# Antibody Fv design against a MmcQ/YjbR family protein

The target was a MmcQ/YjbR family DNA-binding protein from Bacteroidota. Its site spanned helix, strand and loop residues, mixing hydrophobic side chains with charged ones. All structures and outcomes here were computed by a predictive model, and none was confirmed experimentally.

Target sequence: MAGLTIIEAETCFSKNDLVINHSTILSLFLNLYQMDIETFRDYCLSLPGTTEGMKWDHLCFMIEEKIFVILAIDDGNRFSTKCSPEEFDELTARDGIKQAYHLAKRQWVQIENLDVLNDIELKKRVATSRALVLSKLPKKIQAKYV

Starting Fv: VH: QVQLQESGPGLVKPSETLSLTCTVSGFSSSYYSDHWVRQAPGKGLEWLGVIFDSGRTYYNTPFTSRLTISVDTSKNQFSLKLSSVTAADTAVYYCARLDDDGSAHWGQGTLVTVSS VL: EIVLTQSPDFQSVTPKEKVTITCRASQSVIFMLHWYQQKPDQSPKLLIKHASELESGIPSRFSGSGSGTDFTLTINSLEAEDAATYYCQQRFSGTKTFGQGTKLEIK

Numbering runs sequentially along each chain. Binder residues are marked VH or VL, and unmarked residues belong to the target. Each variant was made from, and compared with, the incumbent, the best design up to that point.

1. VH D100E/VL V29I outperformed the starting design in silico and became the incumbent. In CDR-H3, the longer VH Glu100 kept the packing and backbone hydrogen bond with Trp56 but lost the backbone bond to Asp57. VL position 29 had no steady contact before or after, and the contacts did not explain the gain.

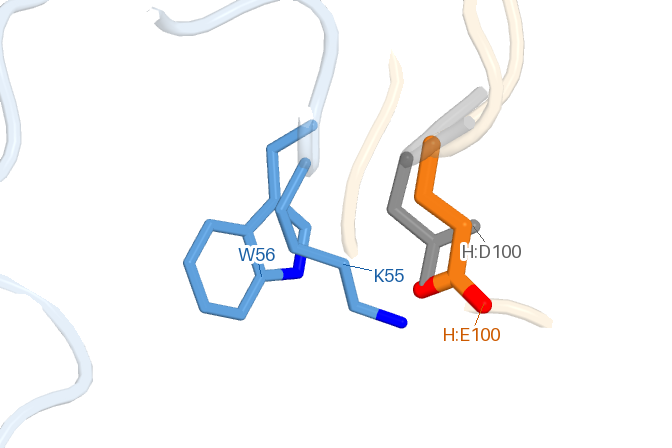
VH D100E beside Lys55 and Trp56, with the old side chain gray, the new one orange and target residues blue. Only one of the repeated predictions is pictured each time, with dashes for its possible hydrogen bonds; the text follows the consensus of the predictions, so the two can differ.

2. VH Y31A/VL R91S brought a large predicted loss. VH Tyr31 had rested against Trp56 and His102 and hydrogen-bonded to His58, while VL Arg91 had formed a salt bridge with Asp57. The small replacements probably could not supply these contacts, but the variant could not be placed reliably on the target.

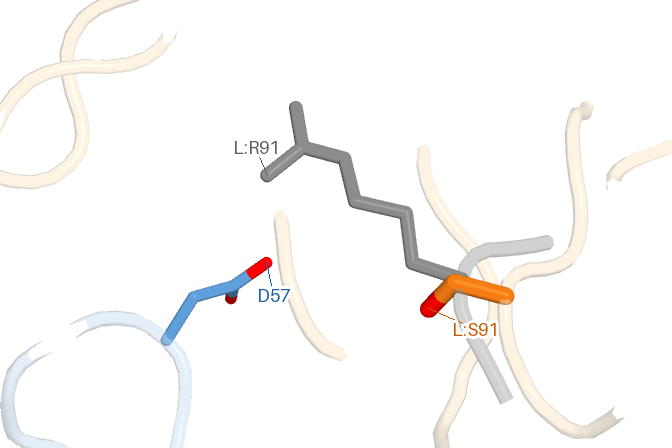
VL R91S near Asp57, laid onto the earlier design's pose.

3. With VH A104M/VL T95R, computed binding went up, and both edits were carried forward. Neither CDR3 position touched the target steadily, before or after. Elsewhere, VH Leu98 gained packing against Asp57, while VH Tyr31 and VL Phe92 gained hydrogen bonds to the backbones of His102 and Asp74, respectively. The benefit may have come indirectly, through loop positioning.

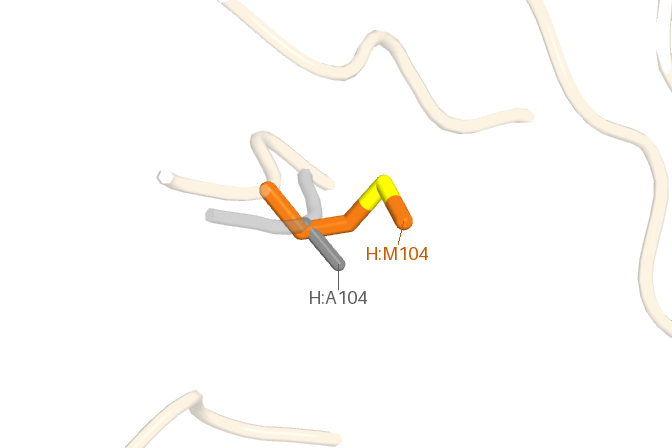
VH A104M, with no target residue close enough to draw.

4. VH Y31H/VL F92R was much less likely to bind, by the model. VH His31 still lay against Trp56 and His102 but lacked tyrosine's hydrogen bond. VL Arg92 kept its contacts with Ile73 and the Asp74 backbone but lost Ile37. A charge may suit those isoleucines poorly, though either edit could have been responsible.

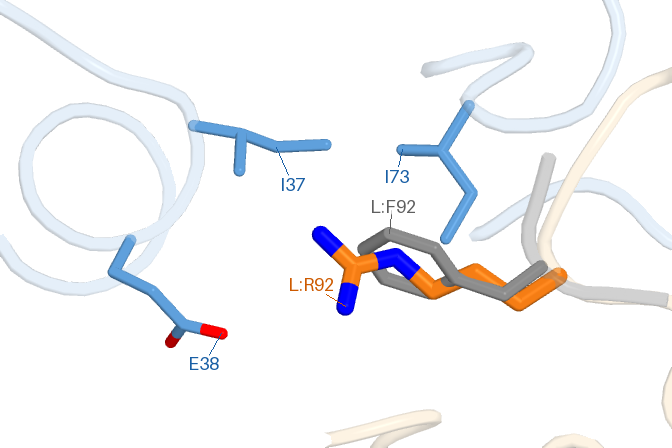
VL F92R with Ile37, Glu38 and Ile73.

5. VH Y31F underperformed the incumbent in silico. The ring still packed against Trp56 and His102, but the hydrogen bond to the His102 backbone disappeared. Since only a hydroxyl was removed, that group appeared to add something beyond aromatic packing in CDR-H1.

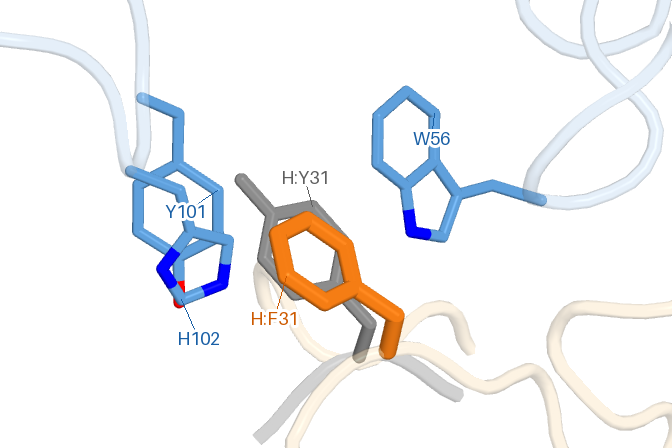
VH Y31F among Trp56, Tyr101 and His102.

6. Computed binding fell steeply with VL S28D/R91T, and no dependable pose emerged. VL Ser28 had only grazed Glu38, which an aspartate might repel, and threonine could not replace the salt bridge from VL Arg91 to Asp57. The two effects were not separated.

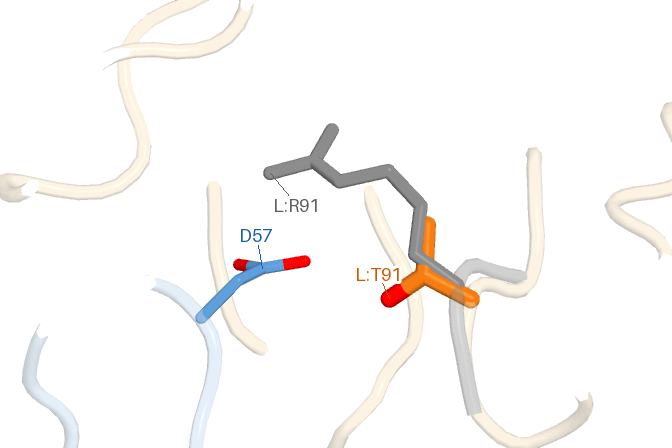
VL R91T near Asp57, superposed on the earlier design's pose.

7. VL F92Y gave a predicted gain and became the incumbent. This CDR-L3 tyrosine kept the Ile73 packing and Asp74 backbone bond while losing Ile37. Elsewhere, VL Lys96 gained a salt bridge with Asp74, VH Glu100 packed against Trp56, and VH Tyr31 bonded to the Tyr101 backbone. The new hydroxyl had no evident partner, so it may have helped by shifting the fit.

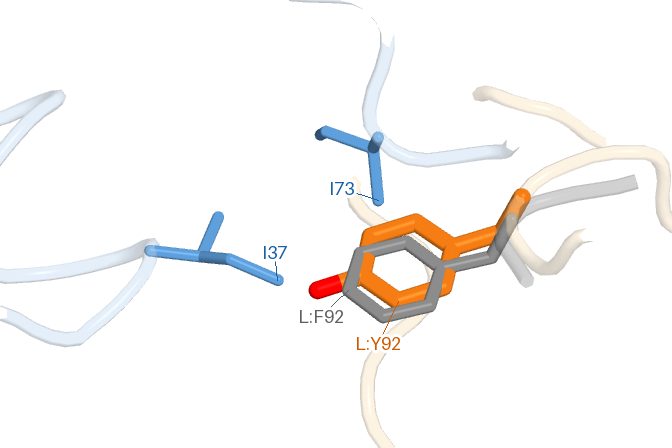
VL F92Y beside Ile37 and Ile73.

8. VL Y92L underperformed by a wide margin in silico. Leucine touched both Ile37 and Ile73 but lost the backbone bond to Asp74, while VL Ser93 bonded to the Ile73 backbone. This suggested that the loop had shifted, and that hydrophobicity alone could not replace the ring.

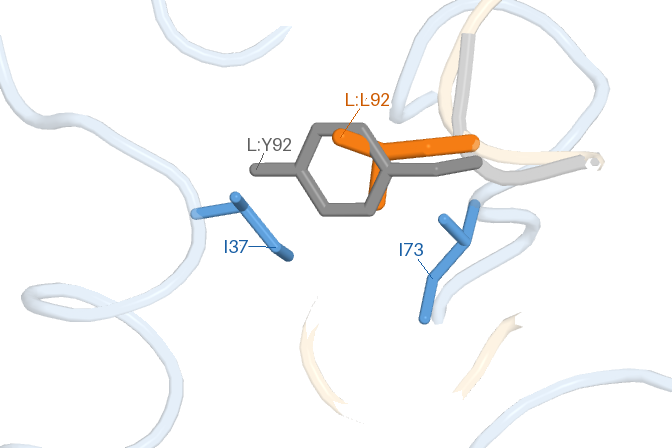
VL Y92L near Ile37 and Ile73, with the old binder laid onto the new pose.

9. VL S28T left computed binding about the same and was not kept. Serine had made no steady contact in the incumbent, and threonine only brushed Glu38, as suited a peripheral position. The bond from VH Tyr31 to Tyr101 vanished without evident cost.

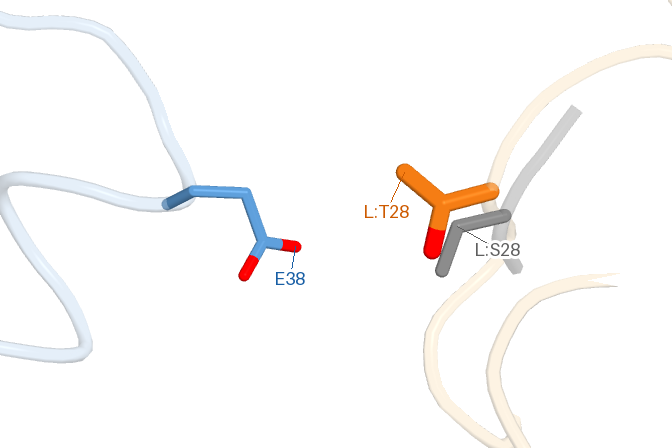
VL S28T beside Glu38.

10. A large predicted loss followed VH D53S/E100W. VH Trp100 kept contact with Trp56 but gave up the packing and salt bridge that glutamate had by then formed with Lys55. VH Ser53 settled against Tyr101, which aspartate had only skimmed, and VH Tyr58 lost its hydrogen bond to Asp75. The missing charge pair was a plausible cause, though not isolated.

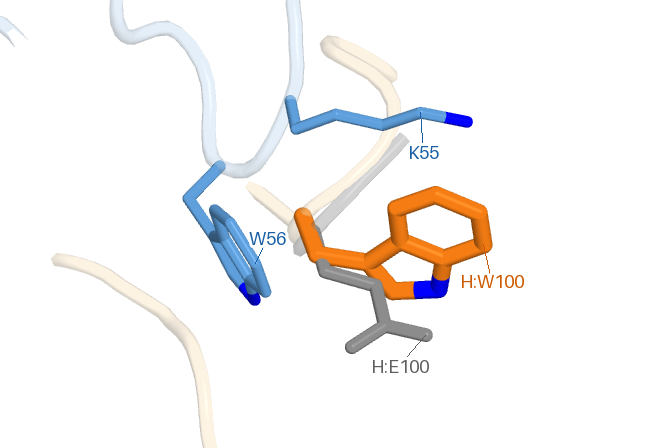
VH E100W with Lys55 and Trp56.

11. By the model, VH R56L/VL R91A was far less likely to bind, and its placement was uncertain. VH Arg56 had paired with Asp75 and VL Arg91 with Asp57, salt bridges that neither nonpolar replacement could make. Leaving both acids without those partners probably contributed.

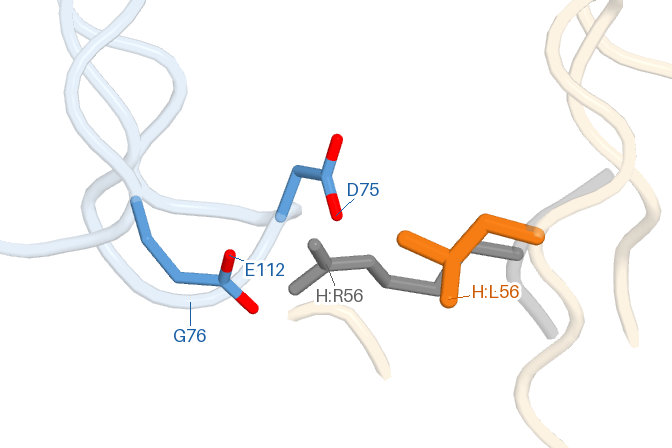
VH R56L with Asp75, Gly76 and Glu112.

12. VL Y92M/K96H sent computed binding sharply down. VL Met92 still reached Ile73 but, like leucine, lost the Asp74 backbone bond. The shorter, largely neutral VL His96 made no steady contact where lysine had formed a salt bridge. Both edits thus removed links to Asp74, a likely reason for the drop.

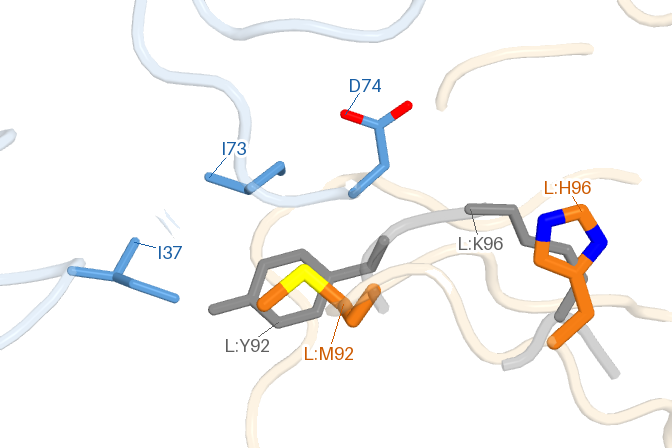
VL Y92M/K96H with Ile37, Ile73 and Asp74.

13. VH R56Y/VL F31L heavily underperformed the incumbent in silico. VH Tyr56 hardly reached Asp75, where arginine had supplied packing and a salt bridge. VL Leu31 lost all of phenylalanine's contacts with Glu52, Met54 and Leu59, perhaps being too small to cover those strand residues. Either change could have driven the result.

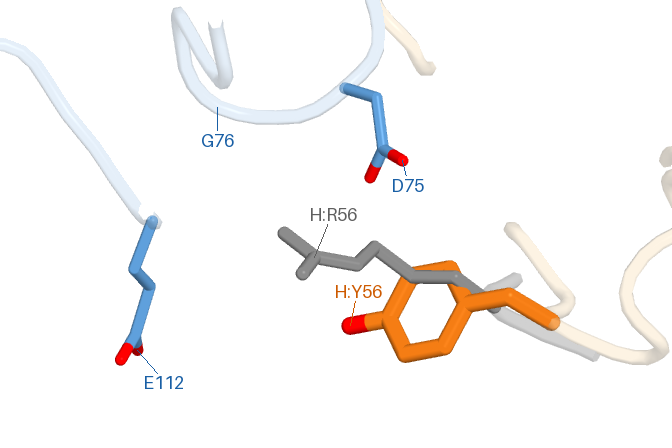
VH R56Y near Asp75, Gly76 and Glu112.

14. For VH E100R/VL H50R, the predicted loss was large. VH Arg100 retained Trp56 but lost Lys55, whose charge it now shared. VL Arg50 kept the Met54 packing and replaced histidine's hydrogen bond to Asp57 with a salt bridge. Charge reversal near Lys55 may have outweighed that bridge, or the bulkier VL residue may itself have fitted poorly.

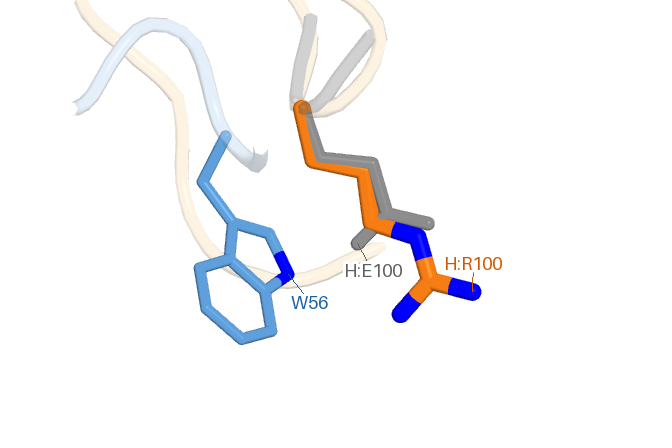
VH E100R beside Trp56, with the old binder laid onto the new pose.

15. Computed binding went far down with VL F31I/R91H. VL Ile31 retained Met54 but lost Glu52 and Leu59. VL His91 touched and hydrogen-bonded to Asp57 without arginine's salt bridge. Reduced coverage of the strands and the lost charge pair may both have mattered.

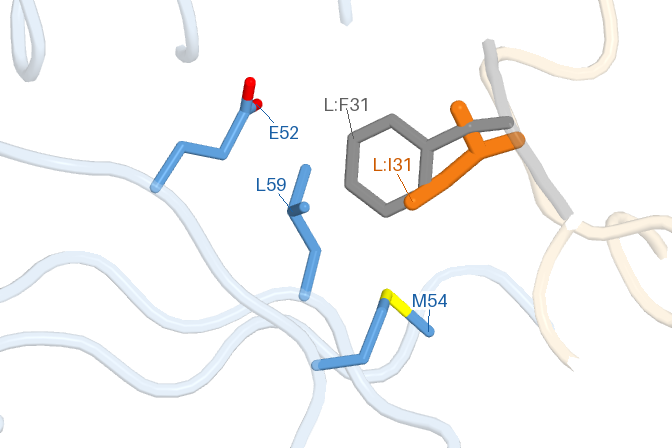
VL F31I with Glu52, Met54 and Leu59.

The best design was variant 7, carrying VH D100E/A104M and VL V29I/F92Y/T95R. It far outperformed the start in silico, and its interface was predicted with confidence.

Final Fv: VH: QVQLQESGPGLVKPSETLSLTCTVSGFSSSYYSDHWVRQAPGKGLEWLGVIFDSGRTYYNTPFTSRLTISVDTSKNQFSLKLSSVTAADTAVYYCARLDEDGSMHWGQGTLVTVSS VL: EIVLTQSPDFQSVTPKEKVTITCRASQSIIFMLHWYQQKPDQSPKLLIKHASELESGIPSRFSGSGSGTDFTLTINSLEAEDAATYYCQQRYSGRKTFGQGTKLEIK

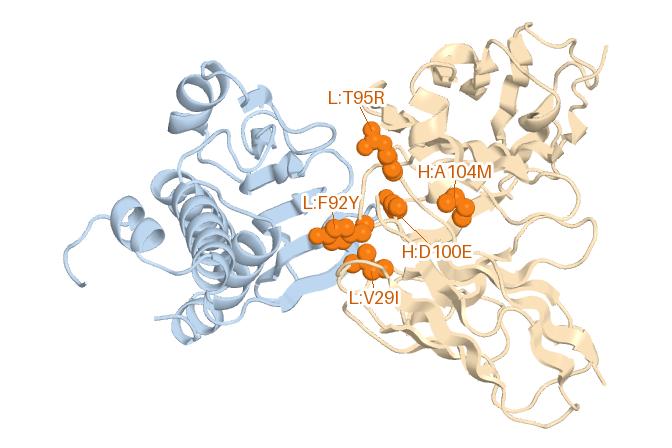
The final complex, with the target pale blue, the binder pale orange and side chains that differ from the start as orange spheres.

The predictions favored complementary charges around a hydrophobic patch: VL Arg91 facing Asp57, VL Lys96 facing Asp74, VH Arg56 facing Asp75, and acidic VH Glu100 and VH Asp101 facing Lys55. They also favored aromatic rings, with VL Phe31 over Met54 and Leu59, VL Tyr92 against Ile73, and VH Tyr31 against Trp56 and His102. Single edits supported tyrosine over phenylalanine at the last two positions, while the other preferences rested on paired edits or contacts alone. By the model, the changes to avoid were removing or reversing those charges, trading the VL rings for aliphatic side chains, and dropping the hydroxyl of VH Tyr31.